The target is an HPt domain-containing protein from Heliobacterium.

Target sequence: MGYSIEEAAAALTLAPEDLQDIFEAFFAEAAETLERCEPAIRNGDFAMLGELVHDLKGSASNLRMEQVRELAYQLELAAKEGNMEKIQTDFSKLSLEVVRLKEQIQRYYE

Starting nanobody, numbered sequentially along the chain: DVQLQESGGGLVQAGGSLRLSCAASGSNLSKLDVGWWRQAPGKEREFVARIIGGWLTMLADSVKGRFTISIDSAENTLALQMNRLKPEDTAVYYCFAFEDEQYWGQGTQVTVSS

Predicted starting complex, target first:
Amino acid sequence: MGYSIEEAAAALTLAPEDLQDIFEAFFAEAAETLERCEPAIRNGDFAMLGELVHDLKGSASNLRMEQVRELAYQLELAAKEGNMEKIQTDFSKLSLEVVRLKEQIQRYYE
Amino acid sequence: DVQLQESGGGLVQAGGSLRLSCAASGSNLSKLDVGWWRQAPGKEREFVARIIGGWLTMLADSVKGRFTISIDSAENTLALQMNRLKPEDTAVYYCFAFEDEQYWGQGTQVTVSS
């Protein structure tokens, strides 16, 4: 199921043009969060990794970004398990979905 | 399905530079999670640099300011420019890509002499 900016705007009682700045803030924060995940994974700091992806999950949920939310949840679970291979895979999946969604949203406002 | 071939490794004096290249086939690197990892003798493989979706760039703290990662979209190649090399950078460098699963190159040796 693809992300709909019109549906998200309606759910948040906003016009789509009002969401553009909110999306920009979300992706800036997501990039910072993902950048912090890398050293957490490298250092085996799974508690920090879990906190970071939990925050991203909440932010994505607030904007109805269901695929990002689900992938952040899976990485959160992998962090709790301490499964490094699954963590690496799920980090890649989450990071790529964030990029994909960013590109979709940018095209919408072009 | 993604195939990766590294090149550009070699022997260099401390303070020198090398440029590693990774040619890819089977998928567009600018749409993938791609990067470089390295493994020194007796150590675990460690992260060096990555670009995710051609946008989000990450570098390990130990190489920040010295290494630059880039994608040449026309040639579908991933590059790692390594400047101010130190003996501690001596390792086999592996090209990495992720598309639903992980893909690794065979590695290229970088040796930095004192």

The structures and outcomes described here were all computed, so every statement about binding is a prediction rather than a measurement.

## Step 1: Leu32 to Tyr

Changing Leu32 to Tyr, in the nanobody's CDR1 loop, made the design rank worse than the start. Leucine only grazed the target's Leu96. Tyrosine did the same and also brushed the target's Arg100, so the larger ring added no firm packing.

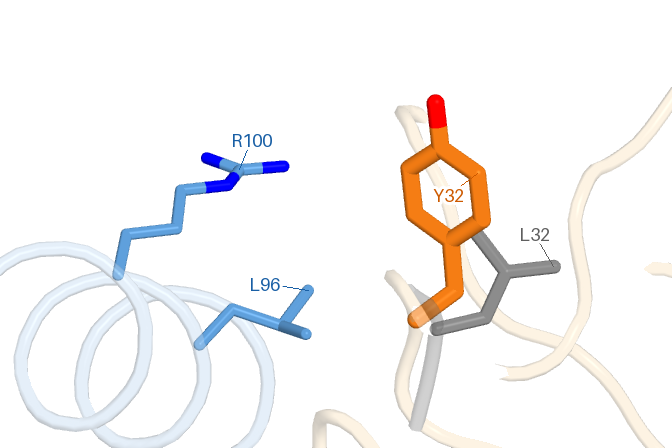
Leu32 to Tyr near Leu96 and Arg100, with the old side chain in gray, the new one in orange and the target's residues in blue. In every panel, a dashed line is a polar contact in that particular model; some don't hold up in repeat predictions, and the text doesn't count them.

## Step 2: Phe98 to Thr

Predicted binding was weaker when Phe98, in CDR3, became Thr. The phenyl ring had rested against the target's Thr89, Ser92, Lys93 and Leu96, whereas threonine just skimmed Ser92 and Leu96. The binder's Asp33 also lost its packing on Leu96. A small side chain probably could not span this stretch of helix.

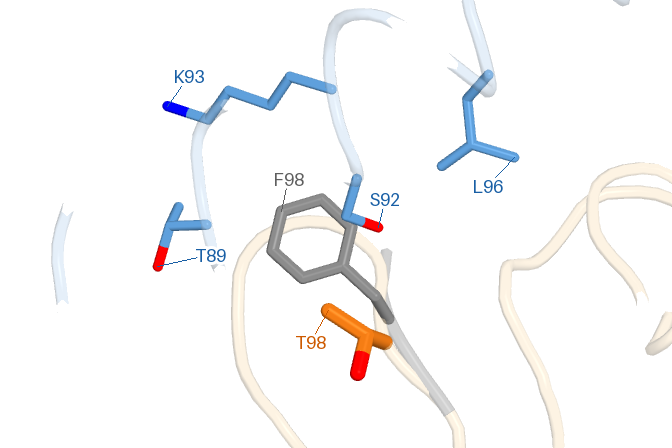
Phe98 to Thr, with the target's Thr89, Ser92, Lys93 and Leu96.

## Step 3: Gly53 to Phe

With Gly53 in CDR2 mutated to Phe, the design ranked far worse. Glycine had sat just within reach of the target's Leu96, Val99 and Glu103, and the variant could not be placed on the target with confidence. There may have been no room for a ring so close to the helix.

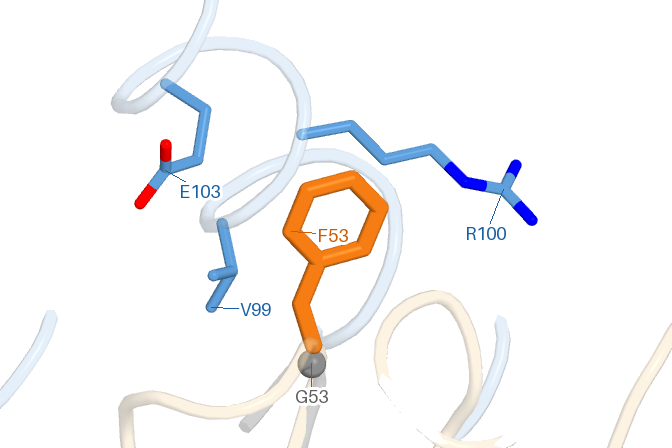
Gly53 to Phe, with the target's Val99, Arg100 and Glu103.

## Step 4: Leu32 to Asp

Mutating Leu32 to Asp was expected to hurt. The faint contact with the target's Leu96 remained, but two other binder residues lost packing: Asp33 against Ser92, and Met58 against Glu38. A charge in place of a hydrophobic side chain may have unsettled CDR1 and shifted the fit.

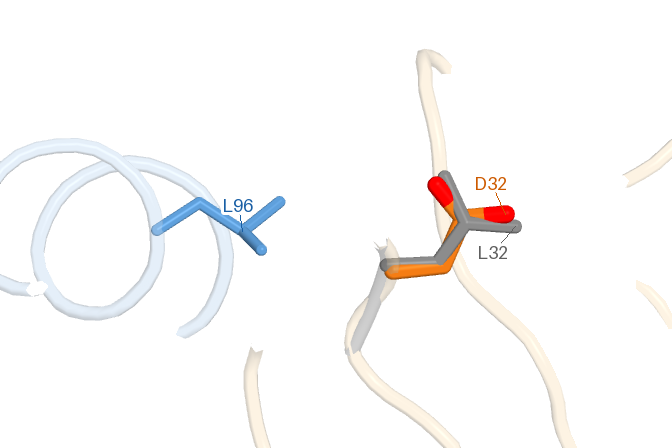
Leu32 to Asp beside the target's Leu96.

## Step 5: Asp33 to Ile

Computed binding fell sharply when Asp33, in CDR1, was replaced by Ile. Aspartate had packed against the target's Ser92 and Leu96 and made a hydrogen bond to Ser92. Isoleucine kept the packing but could not make that bond.

Nearby, the binder's Arg50 lost both its own bond to Ser92 and its contact with Phe91, and Phe98 came away from Thr89. A new contact between the binder's Ile52 and Val99 did not compensate. Asp33 seemed to hold together a polar network around the target's serine.

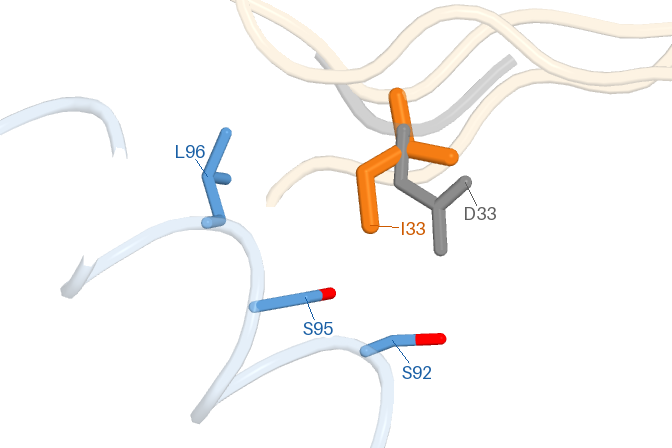
Asp33 to Ile, with the target's Ser92, Ser95 and Leu96.

## Step 6: Gly53 to Thr

The Gly53 to Thr variant was predicted to bind much more weakly. Glycine's close approach to the target's Leu96, Val99 and Glu103 gave way to a complex with no reliable arrangement. Threonine is far smaller than phenylalanine, which suggested that even modest bulk was a problem.

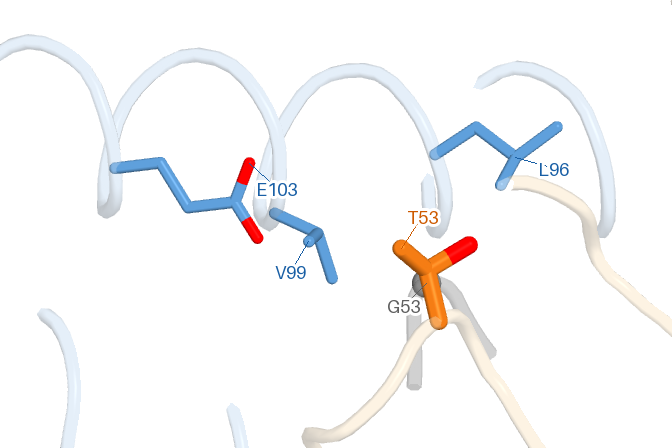
Gly53 to Thr, with the target's Leu96, Val99 and Glu103.

## Step 7: Asp33 to Tyr

Putting Tyr in place of Asp33 left the design ranked far below the running best. Aspartate had bonded to the target's Ser92, but the variant's binding geometry was uncertain. Tyrosine can form hydrogen bonds too, though its hydroxyl sits at the end of a bulky ring, and it probably could not stand in for a short carboxylate.

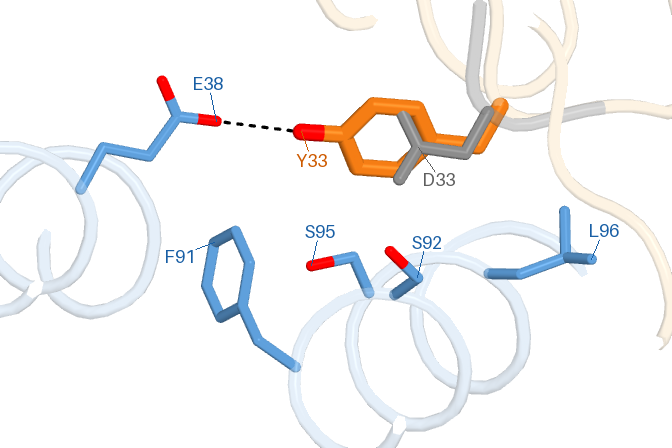
Asp33 to Tyr, with the target's Glu38, Phe91, Ser92, Ser95 and Leu96.

## Step 8: Leu32 to Met

Swapping Leu32 for Met left predicted binding about the same. Both side chains made only glancing contact with the target's Leu96. Methionine, flexible and hydrophobic, plausibly filled the same space as leucine. With no gain, the starting design remained the running best.

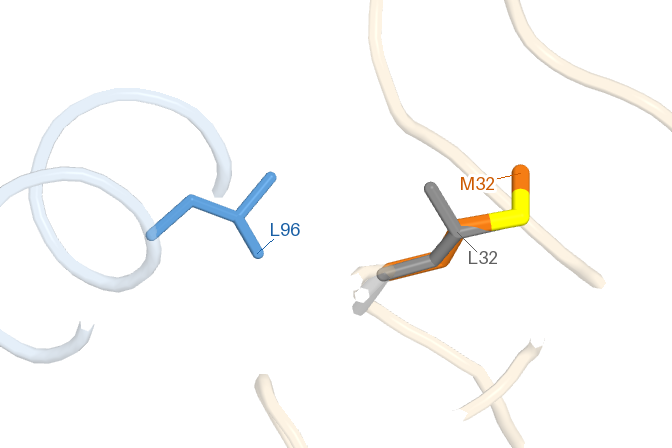
Leu32 to Met beside the target's Leu96.

## Step 9: Met58 to Gly

Replacing Met58, in CDR2, with Gly was expected to hurt a great deal. Methionine had reached across two target helices, touching Leu34, Glu35 and Glu38 on one and Phe91 on the other. Glycine kept only a trace of contact with Glu38.

Other binder residues changed partners: Phe47 moved from the target's Glu38 to Arg42, and Trp55 from Lys102 to Glu35. Ile52 picked up Phe91, while Asp33 lost Leu96. Removing the side chain probably left a gap that this rearrangement could not fill.

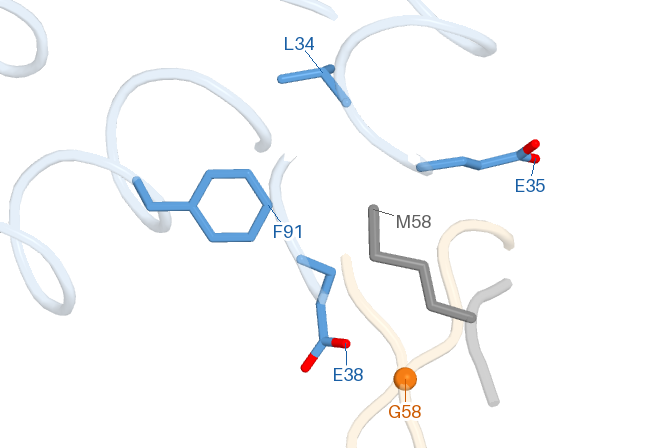
Met58 to Gly, with the target's Leu34, Glu35, Glu38 and Phe91.

## Step 10: Leu32 to Ile

Computed binding went down with Leu32 changed to Ile. Each isomer touched the target's Leu96 only lightly, so the contacts did not explain the drop. One possibility is that branching next to the backbone suited the loop less well than the shapes of leucine and methionine.

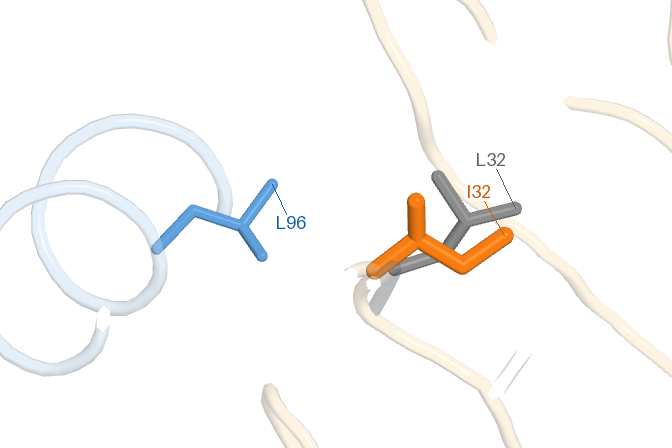
Leu32 to Ile beside the target's Leu96.

## Step 11: Arg50 to Thr

Arg50 to Thr, in CDR2, made predicted binding much weaker. Arginine had lain against the target's Phe91 and hydrogen-bonded to Ser92, and without it no dependable binding mode emerged. Threonine is polar, but it was probably too short to do either job.

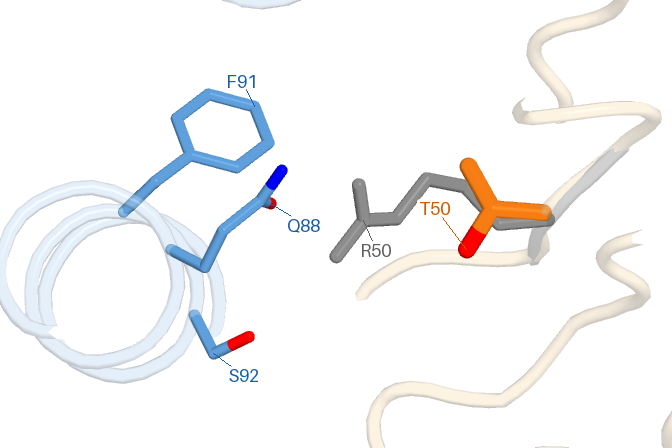
Arg50 to Thr, with the variant laid onto the earlier design's pose beside the target's Gln88, Phe91 and Ser92.

## Step 12: Met58 to Ile

With Met58 changed to Ile, the design was predicted to bind more tightly. Isoleucine packed against the target's Glu35 and Glu38 but, in this model, lacked methionine's packing on Leu34 and Phe91, so the contacts alone did not account for the gain. A stiffer hydrophobic side chain may have filled the space while giving up less freedom on binding. This variant became the running best, and Ile58 was carried forward.

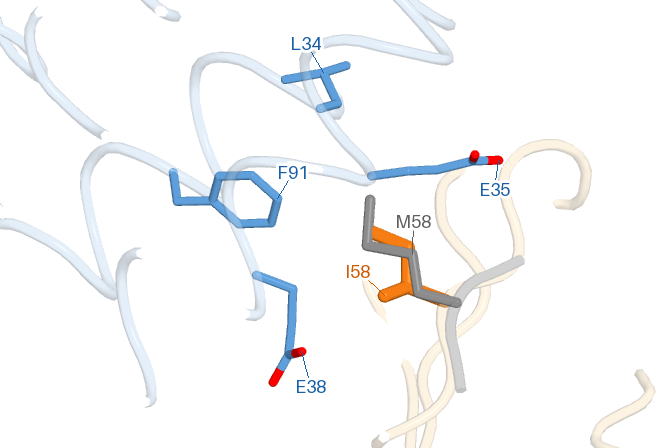
Met58 to Ile, with the target's Leu34, Glu35, Glu38 and Phe91.

## Step 13: Asn28 to Thr

After Asn28 in CDR1 was mutated to Thr, the design ranked about level with the running best. Neither residue made steady contact with the target, which likely explains why exchanging one small polar side chain for another mattered so little. Asn28 was retained.

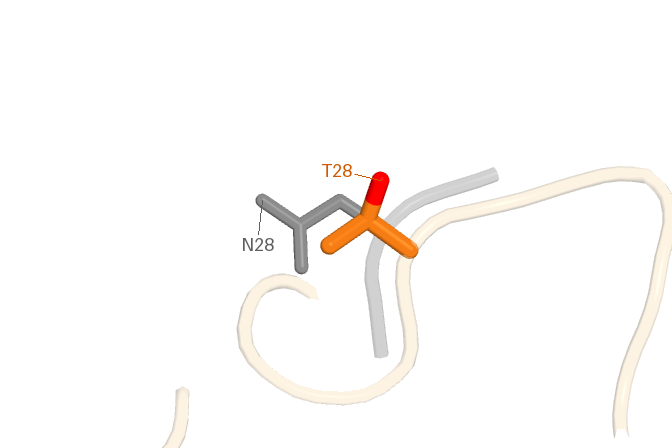
Asn28 to Thr, with no target residue close enough to be drawn.

## Step 14: Gly53 to Leu

Introducing Leu at Gly53 sent computed binding steeply down. Leucine might seem a good match for the target's nearby Leu96 and Val99, yet the variant had no trustworthy placement. Aromatic, polar and aliphatic replacements had now fared alike. The loop probably needed glycine for its small size, its backbone flexibility or both.

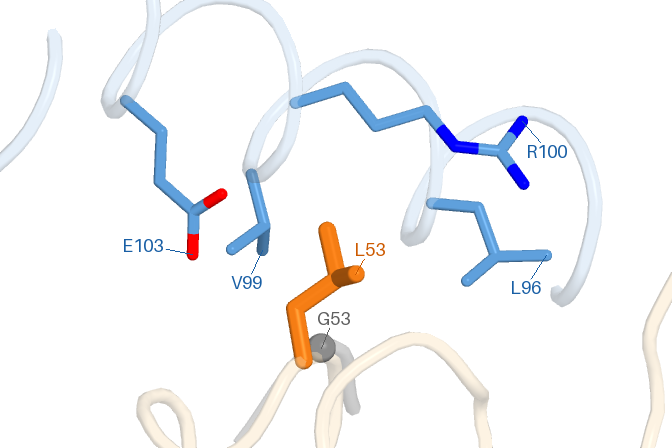
Gly53 to Leu, with the target's Leu96, Val99, Arg100 and Glu103.

## Step 15: Ile52 to Leu

The design ranked far worse when Ile52, in CDR2, became Leu. Isoleucine had packed against the target's Ser95 and Leu96, and leucine held on to Ser95 alone, although the binder's Trp55 gained a contact with Val98. Since the isomers are equally large and similarly hydrophobic, shape was the likely cause.

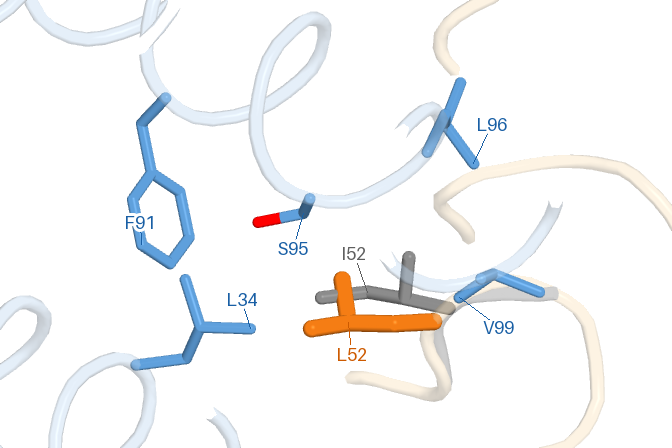
Ile52 to Leu, with the target's Leu34, Phe91, Ser95, Leu96 and Val99.

## Step 16: Phe98 to Ser

A Phe98 to Ser mutation was predicted to make the nanobody bind far more weakly. Serine formed a hydrogen bond to the target's Ser92, but the ring's broad packing from Thr89 to Leu96 disappeared, as did the bond from the binder's Arg50 to Ser92. As with threonine, a small polar group seemed a poor trade for a wide nonpolar surface.

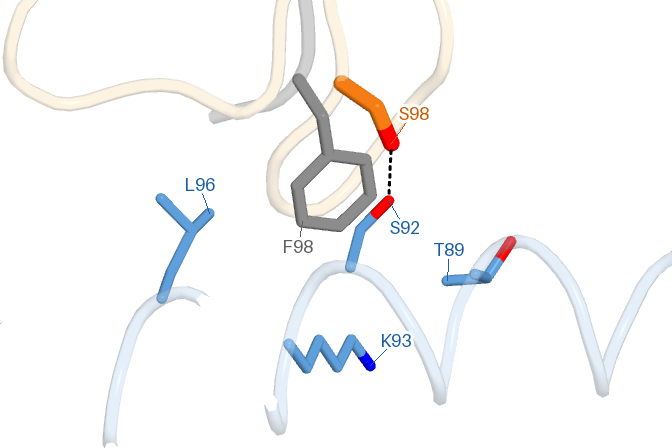
Phe98 to Ser, with the target's Thr89, Ser92, Lys93 and Leu96.

## Step 17: Arg50 to Ser

Shortening Arg50 to Ser was expected to hurt badly. Arginine had engaged both Phe91 and Ser92 on the target, while the serine variant could not be positioned with any certainty. Together with the threonine result, this suggested that a hydroxyl could not replace arginine's reach and charged tip.

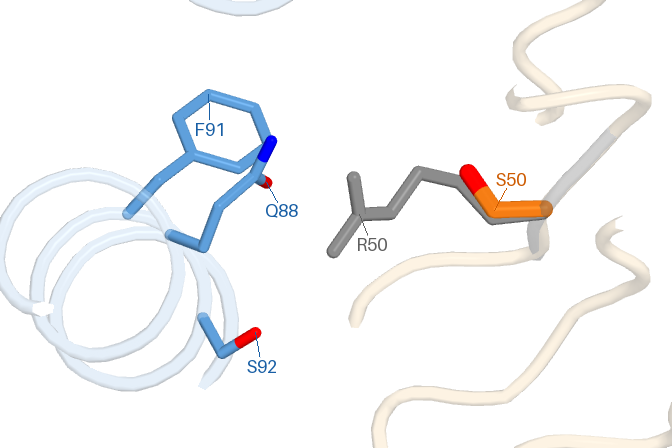
Arg50 to Ser, with the variant laid onto the earlier design's pose beside the target's Gln88, Phe91 and Ser92.

## Step 18: Gln102 to Phe

Predicted binding was stronger once the binder's Gln102, in CDR3, became Phe. Glutamine had only brushed the target's Thr89. Phenylalanine packed against the target's Gln88, which the framework residue Trp37 also touched. The flat ring probably covered more of that glutamine and extended the interface at its edge. The mutation was kept alongside Ile58.

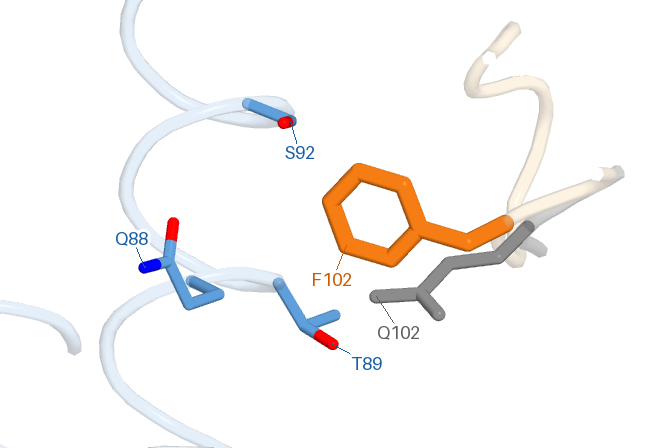
Gln102 to Phe, with the target's Gln88, Thr89 and Ser92.

## The final design

The best design overall combined Met58 to Ile with Gln102 to Phe. It ranked far better than the start, and its interface was predicted with confidence.

Final sequence: DVQLQESGGGLVQAGGSLRLSCAASGSNLSKLDVGWWRQAPGKEREFVARIIGGWLTILADSVKGRFTISIDSAENTLALQMNRLKPEDTAVYYCFAFEDEFYWGQGTQVTVSS

In this model, Ile58 touched the target's Phe91 as well as Glu35 and Glu38. The binder's framework residue Asp61 also formed a salt bridge with the target's Arg42, though no step tested its contribution.

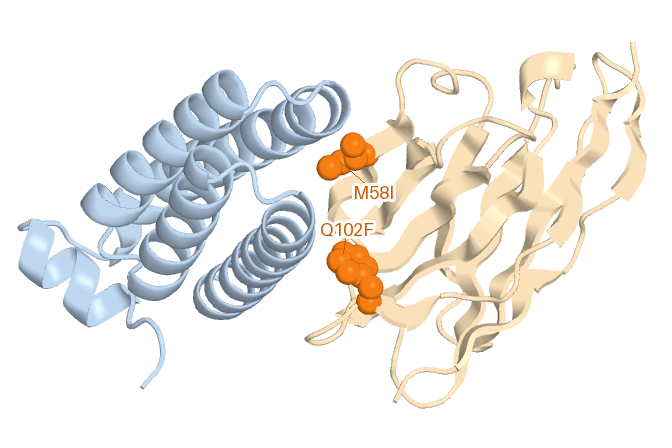
The whole final complex, with the target in pale blue, the binder in pale orange and the side chains that differ from the start as orange spheres.

## What this target wants from a binder

The predictions favored a binder that covered two target helices and supplied polar partners for the target's Ser92. Those partners were the short, acidic Asp33 and the long, basic Arg50, and every replacement tried for either ranked far worse.

Around them, the models preferred hydrophobic side chains of particular shapes: a broad ring at binder position 98 along the target's Thr89 to Leu96, isoleucine at 52 against Ser95 and Leu96, isoleucine at 58 against Glu35 and Glu38, and phenylalanine at 102 over Gln88. The binder's Trp37, Phe47, Trp55 and Leu56 also packed against the target, but were never varied.

The predictions argued against adding a side chain at binder position 53, removing the one at 58, putting small polar residues at 50 or 98, or treating leucine and isoleucine as interchangeable. Away from the main contacts, position 32 did best with leucine or methionine, and position 28 accepted asparagine and threonine about equally.